# Designing a minibinder against a gamma-glutamylcyclotransferase

The target was glutathione-specific gamma-glutamylcyclotransferase from Candidatus Pacearchaeota, or possibly one domain of it: MKHLMVGYGSLLSHKSLKRTLHNKHFHPVIIKGYKRVFDVMDYKSKDPDVLNLEKSKKNFINGVLFEVNENELMKLKKREDAYNLEETKCYDFETKKSFGSCLICIDHHVAIDHHHKYPNKRYFVLCREAAYHISKKFGQVWDETTFTSSNKKVADWIKTHKEYDTINRRQ

The starting design was a helical minibinder of 80 residues: QSLFDFIAEGGAELVVVFFEDRNPNLTEEDEDRLYDAADDVEDSGFSESDIRALVSLLEELSSSGSNIDDDIRSLFRAFR

Modelled complex:
Amino acid sequence: MKHLMVGYGSLLSHKSLKRTLHNKHFHPVIIKGYKRVFDVMDYKSKDPDVLNLEKSKKNFINGVLFEVNENELMKLKKREDAYNLEETKCYDFETKKSFGSCLICIDHHVAIDHHHKYPNKRYFVLCREAAYHISKKFGQVWDETTFTSSNKKVADWIKTHKEYDTINRRQ
Amino acid sequence: QSLFDFIAEGGAELVVVFFEDRNPNLTEEDEDRLYDAADDVEDSGFSESDIRALVSLLEELSSSGSNIDDDIRSLFRAFR
């Protein structure tokens, strides 16, 4: 049995998806009712924040839809203490046609960054470049729908943090 | 082998990204070796031998007091 999942951060990278997508296509999608935020702390990093989702009726995110088999799904479920698989509805990024139900990874019990630290730079760049690799329009939507722990939209935040902007570099 | 499992699930690039972040004193040569090993994993379709080569390289380059295995929960949290 095959299941549909959505990646919204590092799983936007074709390098991460090569294992699952060999000879298969993935689809850019929209998921409604979630806010993508760099607010989960990797305590070992100086700039520690990595992505999670928060439920939010006013927000949406873009992502990539891909298939996982039963073995892959069971491996993800073994990690359940680290995060949860939630069922949600997804829509084609371009046409908005419904693809039905899919699974997303969301963490309900992580330490939220109350100190408003920065996204991990290498991780931020990896995720953002993966979004722009899909298309310019997809990358721009990613910038408009992703937030820092201080609730700054990435599209605005990078204007004052140029070291994070590897897409339009003018040092 | 939980590091092996993370890489096998598609995390080769991500593990190198976090390893570099935690090990700022890596030489450019060693950074290149890491990305080359991750590319080999990805290009081989995540073969067991290439995954083991990357794991061995990460272990070789780990400094005293740095243990990527202790960070595995952080890696899985970032893999979204």

The site combined a basic surface, including target K15, K18, R19, K44, R79 and R122, with nonpolar side chains such as L11, V50 and Y123 and the acidic D42 and D107. The binder laid helix 2 along target Y123 and R122, while helix 5 and the C-terminal tail reached toward target Y8, G9 and S10.

All structures and binding effects described here were computed, and none was observed in an experiment. Each mutant was built on, and compared with, the best design up to that point, called the reference.

## The tail and the edges of the interface

The mutant combining E9D, E42D, F76Q and R80K was predicted to bind more avidly than the starting design. In helix 1, D9 kept the salt bridge to target R79 and added one to K75. Binder D42 and Q76 still lay against target K15 and R79, respectively. At the C-terminus, K80 preserved the arginine's backbone pairing with target Y8 and G9, hydrogen bond to N52 and salt bridge to D107, but traded a bond to S10 for one to the backbone of L51. Elsewhere, binder R22 gained a hydrogen bond to target S45. The added polar contacts may have helped, although no single replacement could be credited. All four were carried forward.

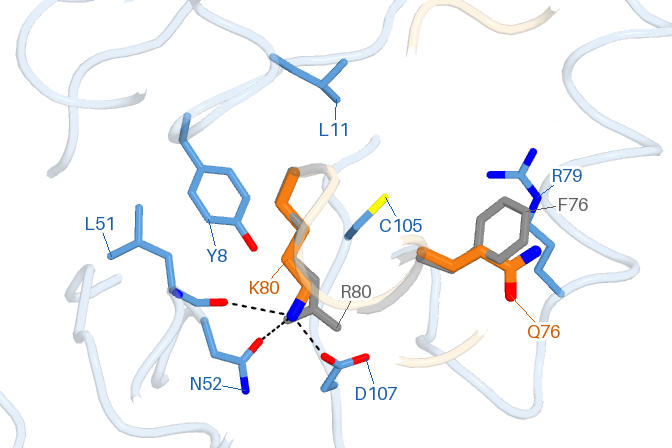
R80K and F76Q near target Y8, L51, N52, R79 and D107, with old side chains in gray, new ones in orange and target residues in blue. These views use one predicted model apiece and draw its polar contacts as dashes; a bond that most other predictions lack is treated as absent in the text.

With G45D and D69E, predicted binding went up again, and this mutant became the reference. Neither position, in a loop and in helix 5 respectively, held a lasting target contact before or after. Binder Q1 gained a hydrogen bond to target R79, while binder D43 lost its salt bridge to K18. Extra negative charge might have suited the basic site, but the contacts did not explain the gain.

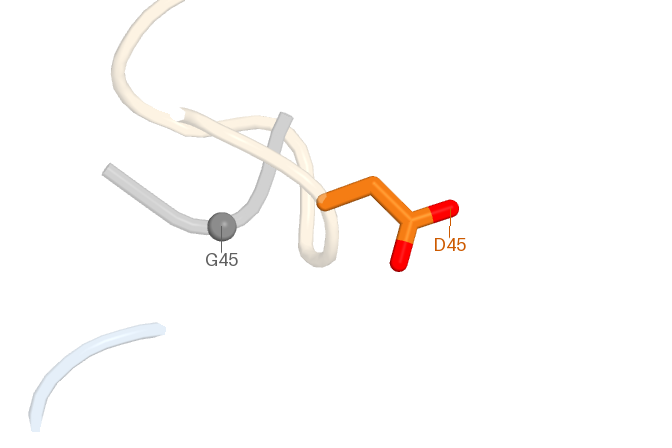
G45D, with no target residue close enough to be drawn.

## Helix 2 and the target surface around Y123

The F18M variant was dropped, with far weaker predicted binding. In the reference, this helix 2 phenylalanine only grazed target D42, V50 and Y123, yet with methionine the binder could not be placed reliably. The rigid ring may have supported the shape of the interface in a way that a flexible chain could not.

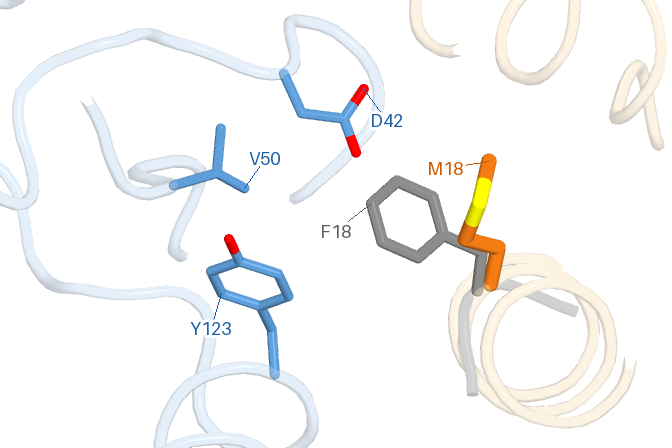
F18M overlaid on the reference pose, beside target D42, V50 and Y123.

D21Q was classed as strongly affinity-lowering in the prediction and was not retained. Binder D21, also in helix 2, formed a hydrogen bond with target S45 but sat near the like charge of target D42. Although glutamine removed that charge, no trustworthy binding geometry emerged. The short carboxylate's fit at this polar spot apparently mattered more than any repulsion.

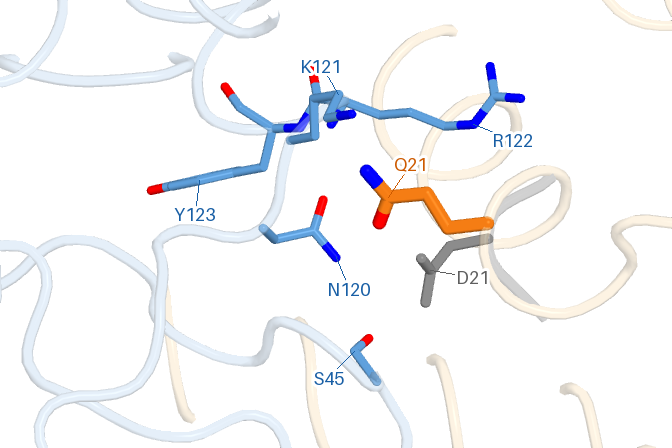
D21Q overlaid on the reference pose, near target S45, N120, R122 and Y123.

## Helices 3 and 5 and the loop at position 64

The E31I and R77K mutant was expected to bind less avidly than the reference and was set aside. In helix 3, E31 had brushed target R122, whereas isoleucine made no persistent contact. In helix 5, R77 had rested on target V110, and lysine lay against V40 instead. Binder R22 also lost its hydrogen bond to target S45. Either replacement could have been responsible.

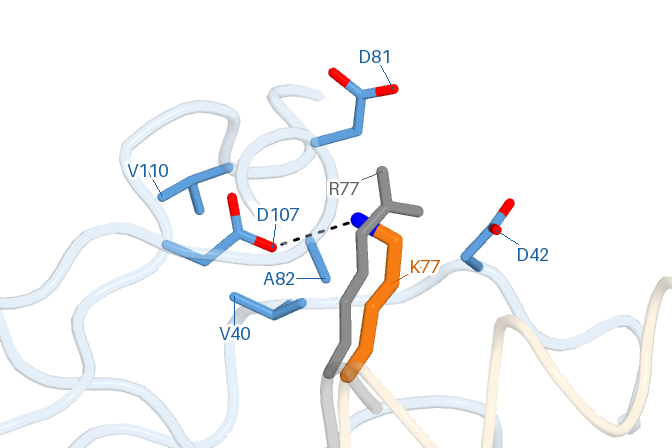
R77K among target V40, D42, D107 and V110.

With R77N alone, predicted binding fell sharply, and the reference stood. The arginine had reached target V110, but the asparagine mutant yielded no dependable complex. Together with the lysine result, this suggested that the position benefited from arginine's length and broad, charged tip.

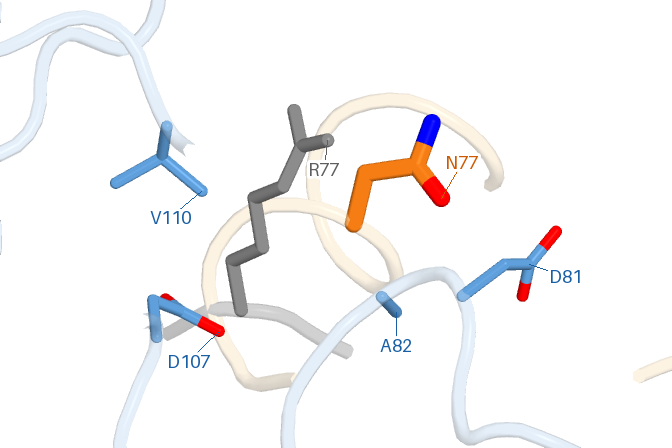
R77N overlaid on the reference pose, near target D81, A82, D107 and V110.

The S64P variant was kept as the new reference, with stronger predicted binding. Neither serine nor proline at this loop position engaged the target, so the contacts offered no explanation. Proline restricts backbone motion and may have steadied the loop leading into helix 5.

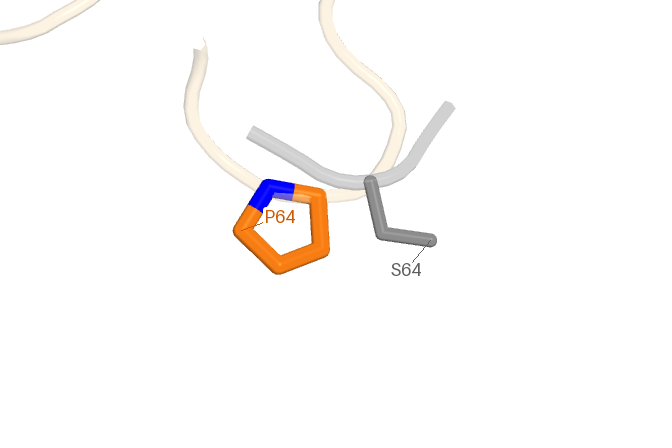
S64P, with no target residue within drawing range.

## Helix 2 and the tail

The combination of F18M and F79N was predicted to be strongly affinity-lowering and was discarded. M18 lay against target D42 and Y123, where phenylalanine had made only light contact. In the tail, F79 had covered target L11 and S16; asparagine still touched L11 and formed a hydrogen bond to S10, but left S16. Hydrogen bonds from binder G10 to target S16 and from binder R22 to target S45 also disappeared. The new contacts apparently did not compensate for removing both aromatic rings.

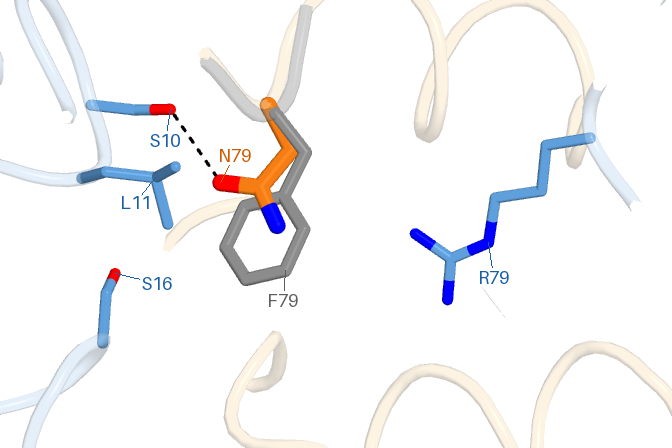
F79N beside target S10, L11, S16 and R79.

The G11K and R22K mutant was expected to bind far less avidly than the reference and went no further. Both positions lay in helix 2. G11 had no stable target contact, while R22 formed a salt bridge with target D42, lay along K44 and bonded to S45. The mutant had no reliable docking arrangement, and the effects of the two lysines could not be separated here.

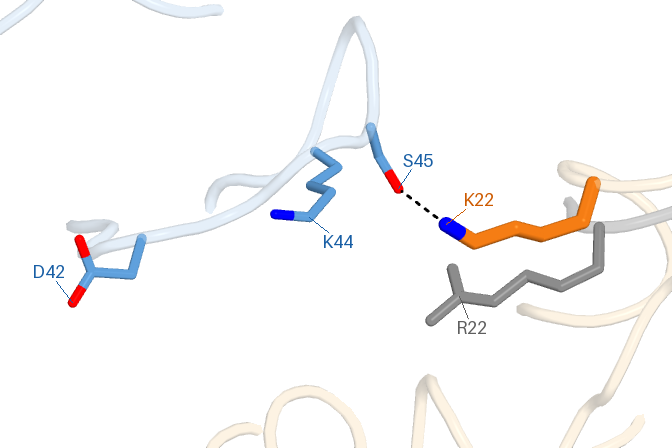
R22K with target D42, K44 and S45.

With R22K and F79N together, predicted binding was far down, leaving the reference in place. K22 lacked the arginine's bonds to target D42 and S45 and instead sat near the positive charge of target K44. N79 again bonded to target S10 and touched L11 without reaching S16. Lysine preserved the charge at position 22 but seemingly could not reproduce the guanidinium group's hydrogen-bonding geometry.

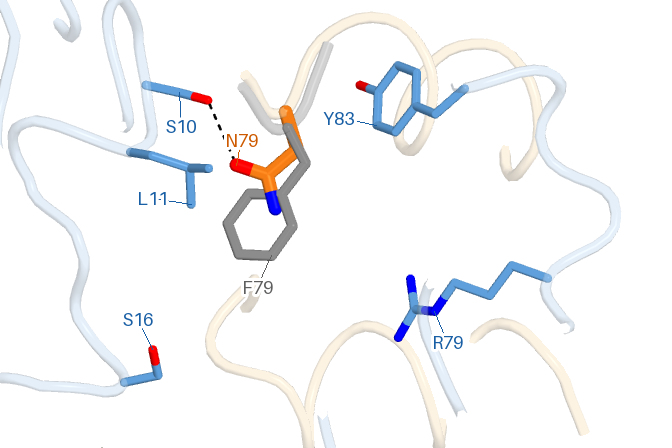
F79N near target S10, L11, S16, R79 and Y83.

## Helix 1 and the contacts around target R79

The variant carrying D9E, E13M, V55I and Q76R was dropped, with weaker predicted binding. E9 gave up the salt bridge to target K75 and made a backbone hydrogen bond involving target H14. In helix 2, E13 had bonded to target S13 and lain against K15 and L126, but methionine only skimmed L126. Position 55 in helix 4 stayed out of contact. R76 left target R79 and lightly met Y83, and binder R22 lost its bonds to target D42 and S45. Losing an acid and adding a base plausibly suited this basic site poorly, though no replacement was isolated.

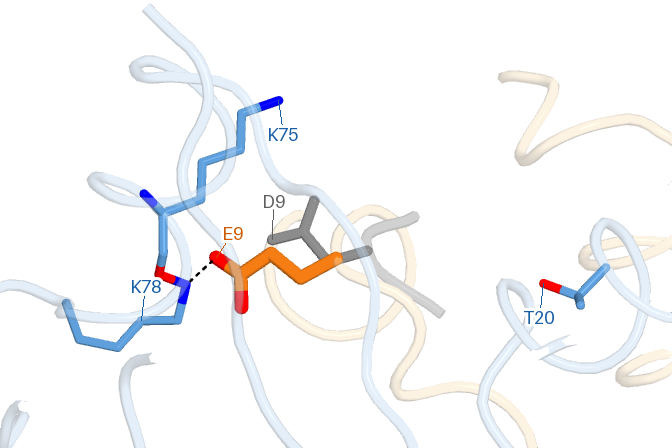
D9E near target T20, K75 and K78.

The set A8V, E31D, F46L and Q76N was predicted to be strongly affinity-lowering and was not adopted. V8 in helix 1 lost alanine's slight contact with target R19 and T20. D31 still brushed target R122, and L46 still lay on R19, but the shorter N76 only grazed target R79 and E80. The binder shifted on the target, and D9, G10 and E13 lost their bonds to target K75, S16 and S13, respectively. That displacement may have explained the decline, but it could not be traced to one replacement.

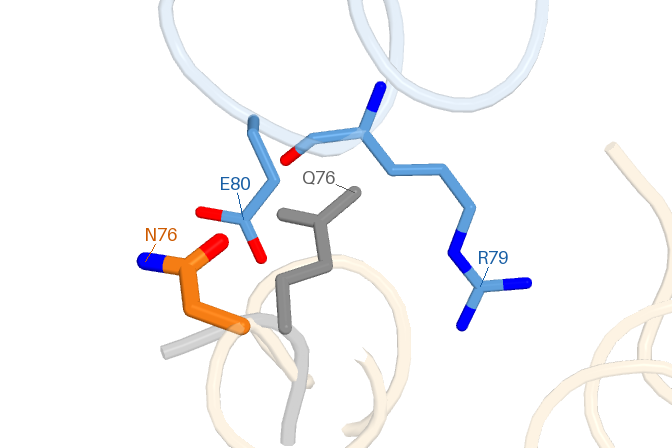
Q76N beside target R79 and E80.

## The tail and the length of helix 2

The F79N mutant was expected to bind less avidly than the reference and was not kept. Asparagine again exchanged contact with target S16 for a hydrogen bond to S10 while staying on L11. Even with a new salt bridge from binder R73 to target D81, the small amide seemed a poor substitute for the ring. The decline was milder than in either double mutant containing F79N, implying that F18M and R22K had each added a penalty.

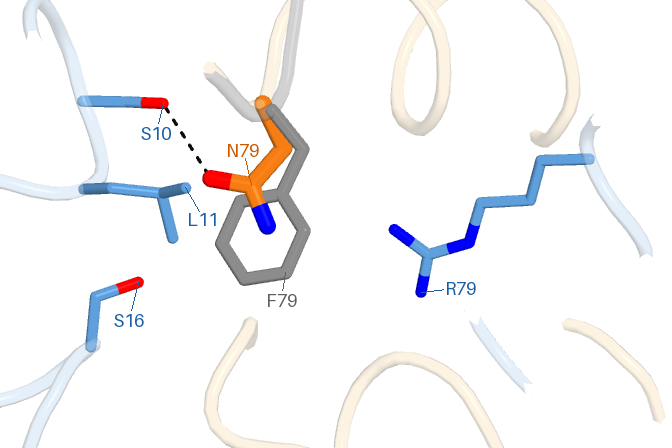
F79N with target S10, L11, S16 and R79.

With G11K alone, predicted binding dropped steeply, and the reference was unchanged. Glycine had made no lasting contact, whereas lysine brought a positive charge close to target R79. Repulsion was a likely cause, perhaps along with the loss of glycine's backbone freedom at the start of helix 2.

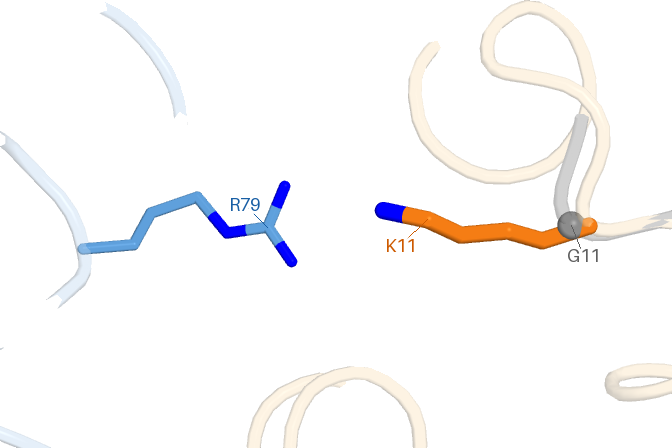
G11K beside target R79.

The variant with F18A, E20D, R22I and D42E was dropped, with far weaker predicted binding. It removed the ring near target Y123, shortened the acid paired with target R122, eliminated the arginine bonded to target D42 and S45, and lengthened the acid resting on target K15. No credible placement was found. The loss was consistent with earlier results at positions 18 and 22, but could not be apportioned.

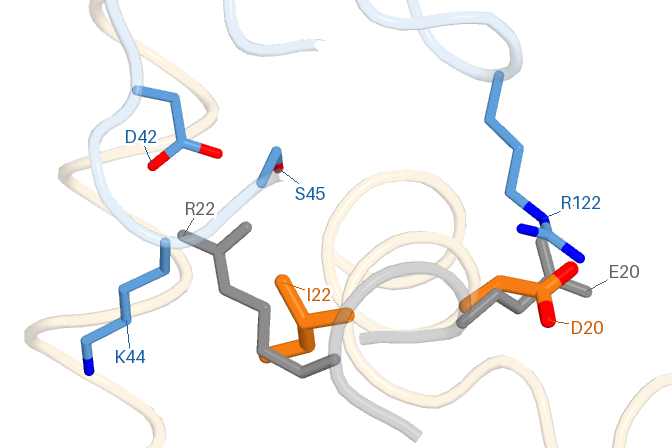
R22I and E20D overlaid on the reference pose, near target D42, K44, S45 and R122.

## The whole interface

The best design carried E9D, E42D, G45D, S64P, D69E, F76Q and R80K. It was predicted to bind far better than the starting design, with a confidently modelled interface.

Its sequence was: QSLFDFIADGGAELVVVFFEDRNPNLTEEDEDRLYDAADDVDDSDFSESDIRALVSLLEELSSPGSNIEDDIRSLQRAFK

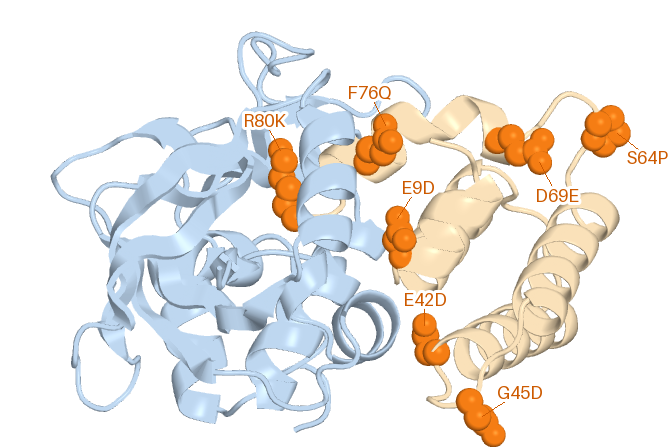
The final complex, with the target in pale blue, the binder in pale orange and side chains that differ from the start as orange spheres.

The predictions favored an interface carried by helix 2, helix 5 and the tail. The clearest preferences were for aromatic rings at binder 18 and 79, near target Y123 and L11; aspartate at 21, bonded to target S45 and N120; and arginine at 77, against target V40, D107 and V110. Arginine also appeared preferable at 22, facing target D42 and S45, as did proline in the loop at 64.

With less direct evidence, the models favored acids at binder 9, 13, 20, 39 and 71 beside target K75, K15, R122 and K44. They also retained nonpolar L14, V17 and A78 around target Y123 and R122, and placed K80 against the target backbone at Y8 and G9, its charge paired with D107.

The predictions argued against adding positive charge near target R79, removing the aromatic rings, neutralizing binder D21 or treating lysine as interchangeable with arginine at 22 and 77. Even lightly contacting positions, such as 11 and 18, were costly to change in the models.